Edits to a nanobody designed against ribonuclease HII

The target was ribonuclease HII from Bacteria candidate phyla: MRRQRKVKPNFKFERELRSQGNLVVVGVDEAGRGAWAGPVVAAAVVLPFLNRSYGINDSKLLTPRQRESILLKVYRLATDIGIGIVENNELDEMGVGQATYLAMRRAVSNLSIRPDFILVDGFRVGFSGAPSMGIIDGDQKSLSIAAASIVAKVARDRMMDEIDQLTPGYGLSVNKGYGTAFHQIKLRELGVSCWHRQSFKPVKQTVSATANLQLSQ

The starting nanobody, numbered sequentially along its chain, was: QVQLQESGGGLVQAGDSLRLSCAASGRTYYISAIGWFRQAPGKEREFVAGINLYDGRTHYADFVKGRFTISRDNVKNTVYLQMNSLKPEDTAVYYCAASGSFFVTTEEEKYSYWGQGTQVTVSS

The two are predicted to dock like this:
């Protein structure tokens, strides 16, 4: 069945909130929730009033070239951007759900301007200092959330490239920490690294009798 | 955890040039921007210049525009401050600092990682 590309994010949520007196509207999304290794990363993006989409779309619907082009537009258009990071060890302690929320809160707290209202992809997340709303499939509906999806994806991909340089052999620059066939094979061969989420089942189930001495530095 | 190391300070005469370096090491993905600050004796520390590590966009304090240039070397994880046409009023300890804030900011409290500083002295 061929996928149709009729639905694009727009600025309707943002316009309605601004008509109610909310001048600083923030879009929030995360990347890396389902990965077996590395951090979960969230982005918070503030866009000015826009009368067109500028090609901003869900990061999953874009080619790598399209993502780079749109990322440059987001950087130029955005009045503020915040990035929030929760490392794999923090995630293991609190669980992936809470870690995702913490990443989003950190992204918002790293903004330079005070938000009036926060739009979150998926479930609503509470933030101190501003009301929020969850939008199911928000990255397909809200331009601000779609911009945040792109920023979070690109930021996390760069982090996974750096992690791969620090701990080569698992293919992290390609699989971005997700459980590809190659990653599964290398996890069995090399064991669990310091970057792996030990609370995740596939990682937990790995017995690492021969390769447990990997050091994070 | 990010470590920053400044170098390149020294004593020069008015009109001379000097290049400061800031080398970053550790988990550098925690930082999105590097800025230079300076503190003259008896004065508050002030922003000089900054650069975004993602897109290379720069920001300069008004008092140094046209004389100073900030740049980066991605291979060496190093940021440079080229200081031309130095004046005695540029005499200060220069600090490199790093921030997780995506855009360069002049607010020093947004910078979580700081170098030890390097002395620049400009004689008349």

All structures and outcomes described here were computed from models of the interface, not measured.

The first trial changed the binder's tyrosine 29 to asparagine and phenylalanine 103 to lysine. Tyr29, in CDR1, had hydrogen-bonded to target Glu87 and rested against Met159, Glu162, Ile163 and Trp195, while Phe103, in CDR3, had touched target Thr79 and Asp80. Engineered into the starting design, the pair greatly loosened predicted binding. No reliable pose emerged. Losing aromatic surface may have been responsible, but neither edit could be singled out. The starting design remained the template, the best design so far.

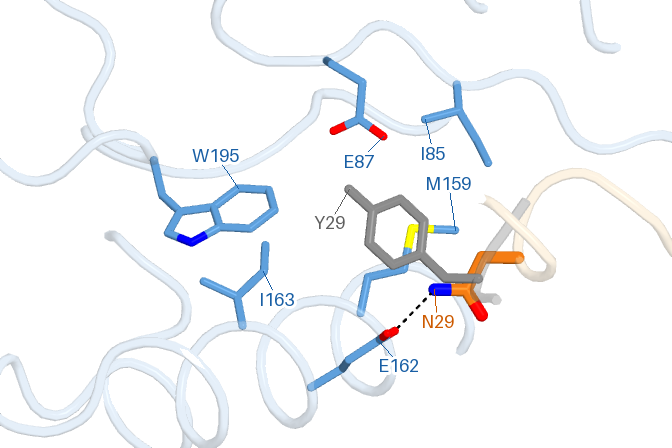
Tyrosine 29 to asparagine is shown near target Glu87, Met159 and Trp195, with the old side chain gray, the new one orange and target residues blue. These views use one predicted model apiece and draw its polar contacts as dashes; the text counts only contacts that most of the models share.

The second trial changed phenylalanine 102 to tyrosine in CDR3, where the ring had lain against target Tyr75 and Ile81. With this edit in place, the binder was predicted to underperform the template. Its placement was uncertain, although an added hydroxyl could be costly to bury on this largely nonpolar patch.

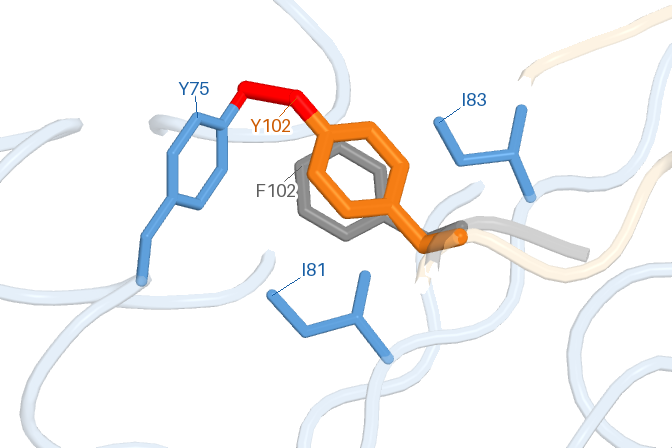
Phenylalanine 102 to tyrosine is shown near target Tyr75, Ile81 and Ile83.

The third trial changed arginine 57 to asparagine in CDR2 and lysine 110 to alanine in CDR3. Arg57 had hydrogen-bonded to the backbone of target Tyr75, whereas Lys110 had only grazed target Leu111. The binder carrying both edits fell far below the template in predicted binding and had no dependable pose. The shorter asparagine may have failed to reach the target backbone, but the edits were not separated.

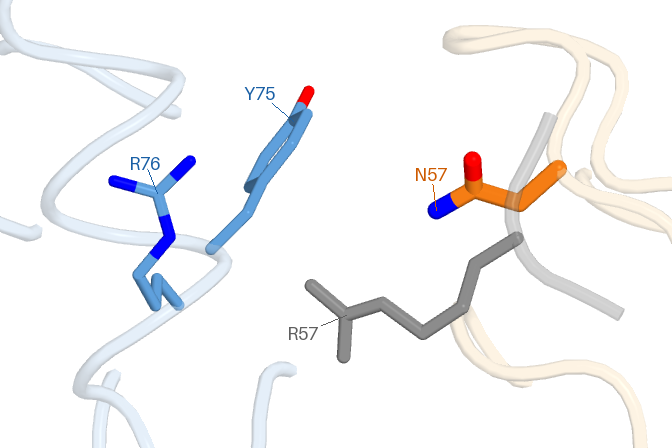
Arginine 57 to asparagine is shown near target Tyr75 and Arg76.

The fourth trial changed serine 101 to lysine in CDR3, where the serine had scarcely reached target Asn110. Engineered into the template, the edit greatly tightened predicted binding and was carried forward. Lys101 hydrogen-bonded to the backbone of Asn110, and binder Gly100 gained a backbone hydrogen bond to the same residue. Lysine's length probably brought a donor within reach of a target carbonyl, helping to anchor the loop.

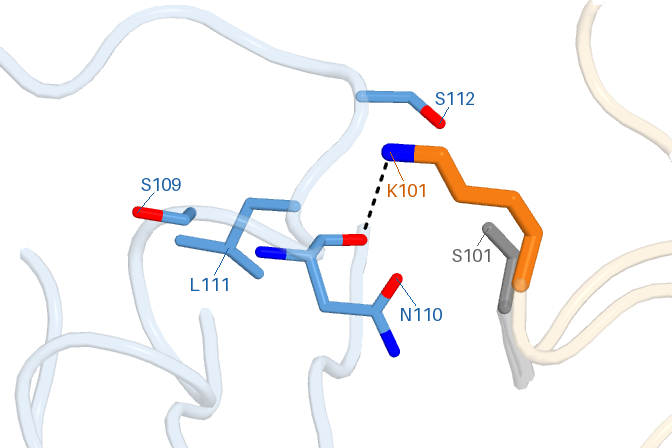
Serine 101 to lysine is shown near target Ser109, Asn110, Leu111 and Ser112.

The fifth trial changed tyrosine 29 to asparagine alone. In this template, Tyr29 had hydrogen-bonded to target Glu87 and touched Ile85, Met159, Glu162 and Ile163. With asparagine in place, the binder was predicted to underperform the template. Asn29 retained only Met159, and binder Thr28 lost both hydrogen bonds to target Glu162. New contacts elsewhere did not compensate, suggesting that the ring both filled its site and positioned its neighbor.

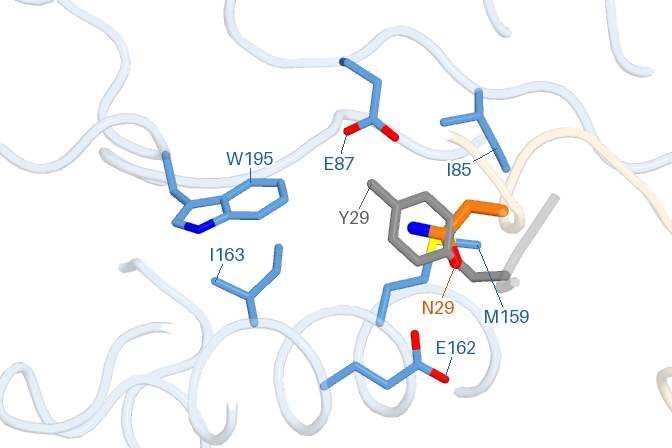
Tyrosine 29 to asparagine is shown near target Glu87, Met159 and Glu162.

The sixth trial changed arginine 27 to serine in CDR1. Arg27 had formed a salt bridge with target Glu87 and leaned on Trp195. The binder carrying serine trailed the template in modelled binding. Ser27 made no consistent contact, and binder Thr28 lost its backbone hydrogen bond to target Glu162. Serine presumably lacked both the charge to pair with the carboxylate and the reach to cover the indole.

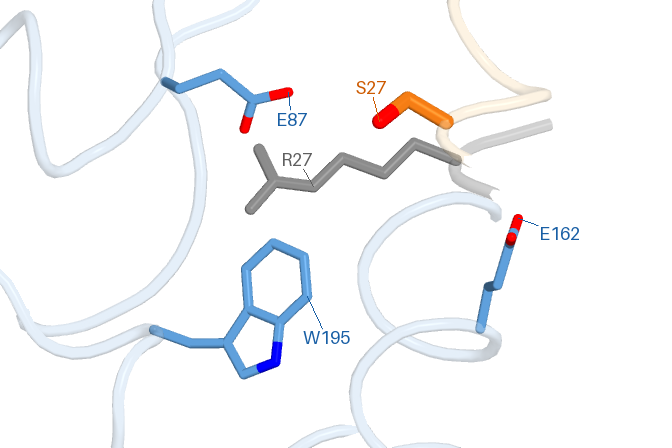
Arginine 27 to serine is shown near target Glu87, Glu162 and Trp195.

The seventh trial changed tyrosine 29 to lysine, replacing the ring that lay among target Ile85, Glu87, Met159, Glu162 and Ile163. Introduced into the template, the edit loosened predicted binding. Lys29 touched only Met159, binder Arg27 left target Trp195, and binder Thr28 lost its bonds to target Glu162. Even beside two glutamates, a flexible positive side chain apparently could not replace the aromatic ring.

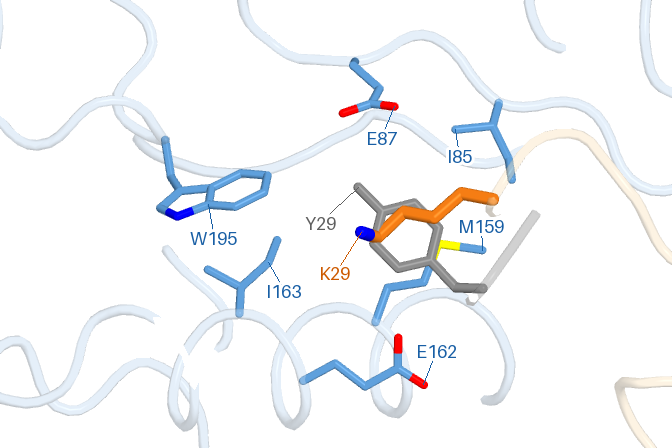
Tyrosine 29 to lysine is shown near target Glu87, Met159 and Glu162.

The eighth trial changed phenylalanine 102 to tyrosine, now beside binder Lys101. Phe102 had still rested on target Tyr75 and Ile81. With tyrosine in place, the binder was predicted to underperform the template. Tyr102 kept both contacts, while binder Thr28 lost its backbone hydrogen bond to target Glu162. The local contacts did not explain the decline.

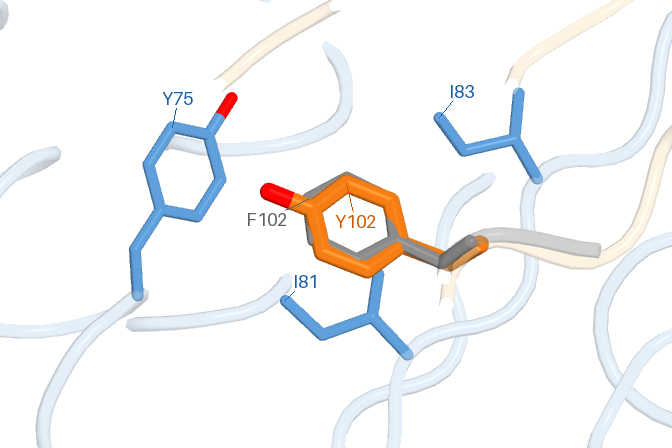
Phenylalanine 102 to tyrosine is shown beside target Tyr75, Ile81 and Ile83.

The ninth trial changed phenylalanine 102 to tyrosine together with phenylalanine 103 to leucine. Phe102 had touched target Tyr75 and Ile81, and Phe103 only Asp80. The binder carrying both edits outperformed the template in predicted binding, and both were kept. Tyr102 held the same partners, and Leu103 reached target Ser112 and Ile113 as well as Asp80, although binder Tyr29 ceased packing against target Glu87. Because Tyr102 alone had been unfavorable, the gain pointed to leucine, whose smaller, branched side chain may have fitted better. Leucine was not tested without Tyr102.

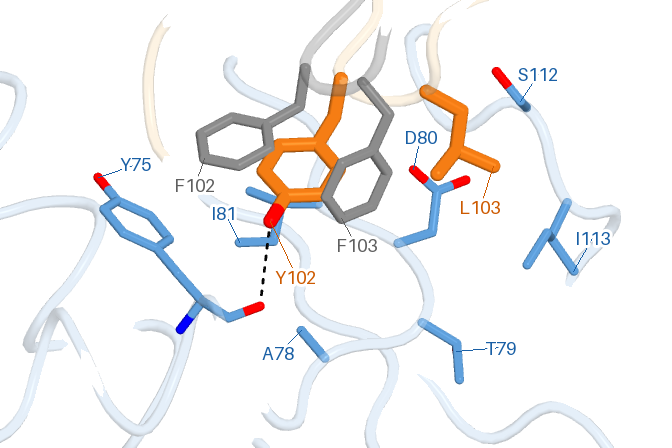
Phenylalanine 103 to leucine and phenylalanine 102 to tyrosine are shown near target Tyr75, Asp80, Ile81, Ser112 and Ile113.

The tenth trial changed aspartate 55 to valine in CDR2, where the aspartate had touched target Tyr75. Engineered into the template, the edit tightened predicted binding and was carried forward. Val55 met Leu71, Leu72 and Tyr75 on a target helix, a nonpolar surface that probably suited valine better than a carboxylate. The pose also shifted. Among other changes, binder Thr28 and Tyr29 gained backbone hydrogen bonds to target Arg158 and Glu162, respectively, while binder Gly100 lost its bond to target Asn110.

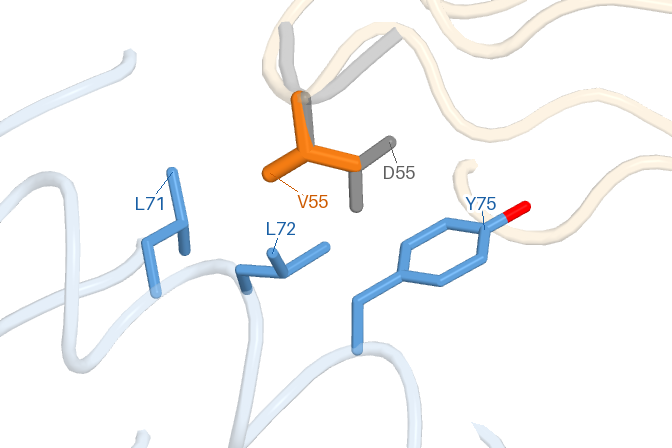
Aspartate 55 to valine is shown in superposition near target Leu71, Leu72 and Tyr75.

The eleventh trial changed tyrosine 29 to aspartate. Tyr29 had hydrogen-bonded to target Glu87 and, through its backbone, to Glu162, while contacting Met159, Ile163 and Trp195. With aspartate in place, the binder was predicted to fall far short of the template and could not be placed reliably. The likely cost was twofold: loss of the ring and repulsion from the two glutamates.

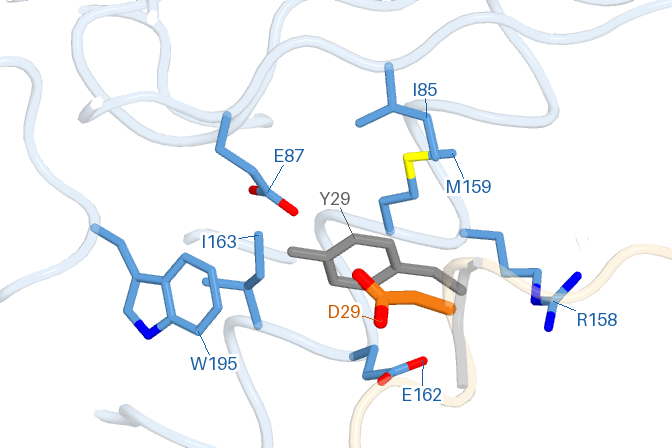
Tyrosine 29 to aspartate is shown on the template's pose near target Glu87, Met159 and Glu162.

The twelfth trial changed serine 32 to tryptophan in CDR1, where the serine had just brushed target Ile83. The binder carrying tryptophan greatly underperformed the template in predicted binding. Trp32 contacted target Tyr75 and Ile83, but binder Thr28 and Ile31 lost their backbone hydrogen bonds to target Arg158, and binder Tyr30 no longer rested on target Glu87. The bulky indole probably made room for itself by displacing the loop.

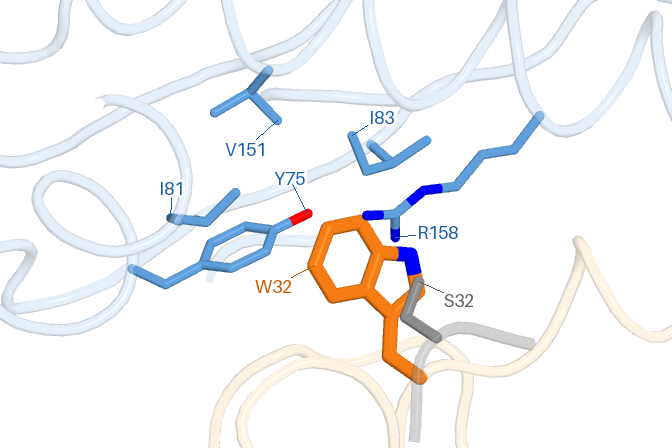
Serine 32 to tryptophan is shown near target Tyr75, Ile83 and Arg158.

The thirteenth trial changed valine 104 to tyrosine in CDR3. The backbone of Val104 had hydrogen-bonded to target Tyr75. Introduced into the template, the edit greatly loosened predicted binding. No trustworthy pose was available to explain this, though a large ring may have crowded the close approach that the backbone bond required.

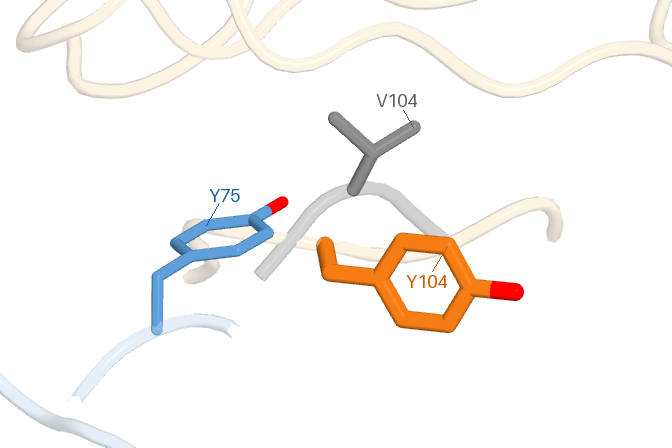
Valine 104 to tyrosine is shown on the template's pose near target Tyr75.

The fourteenth trial changed isoleucine 31 to glutamate in CDR1. The backbone of Ile31 had hydrogen-bonded to target Arg158. With glutamate in place, the binder roughly matched the template in predicted binding, and the edit was not kept. Glu31 preserved the bond, binder Lys101 gained a salt bridge with target Asp80, and binder Tyr29 lost its backbone bond to target Glu162. Position 31 probably tolerated the change because it engaged the target through its main chain.

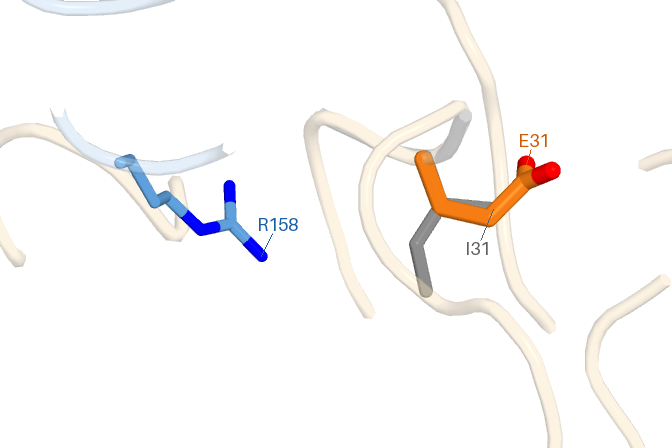
Isoleucine 31 to glutamate is shown near target Arg158.

The best design overall came from the tenth trial and combined aspartate 55 to valine, serine 101 to lysine, phenylalanine 102 to tyrosine and phenylalanine 103 to leucine. Its interface was modelled with confidence, and its predicted binding far exceeded that of the starting design.

Its sequence was: QVQLQESGGGLVQAGDSLRLSCAASGRTYYISAIGWFRQAPGKEREFVAGINLYVGRTHYADFVKGRFTISRDNVKNTVYLQMNSLKPEDTAVYYCAASGKYLVTTEEEKYSYWGQGTQVTVSS

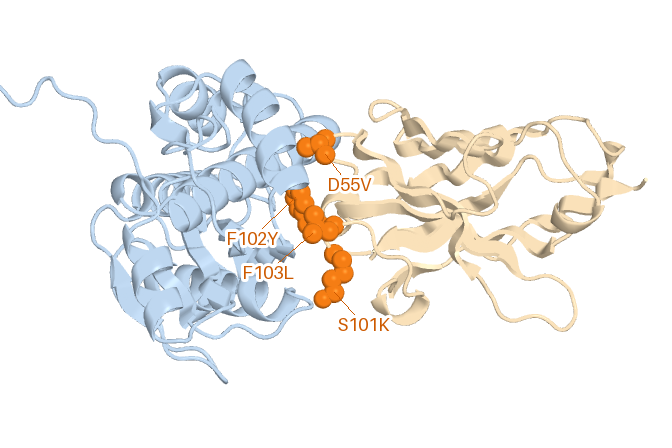
The final complex is shown with the target pale blue, the binder pale orange and side chains that differ from the start as orange spheres.

In CDR1, the predictions favored tyrosine at position 29, whose ring covered target Met159 and Ile163 while its hydroxyl bonded to Glu87, and a long, positive arginine at 27 for target Glu87 and Trp195. Binder Thr28, Tyr30 and Ile31 added hydrogen bonds among target Glu87, Arg158 and Glu162. In CDR2, they favored a small nonpolar residue at 55 against target Leu71, Leu72 and Tyr75. In CDR3, they favored lysine at 101 to reach the backbone of target Asn110, an aromatic ring at 102 on target Tyr75 and Ile81, and leucine at 103 beside target Asp80. They disfavored polar or charged replacements for the binder's Tyr29, especially aspartate, as well as serine at 27, bulky rings at 32 and 104, Tyr102 without Leu103, and the joint replacement of Arg57 and Lys110.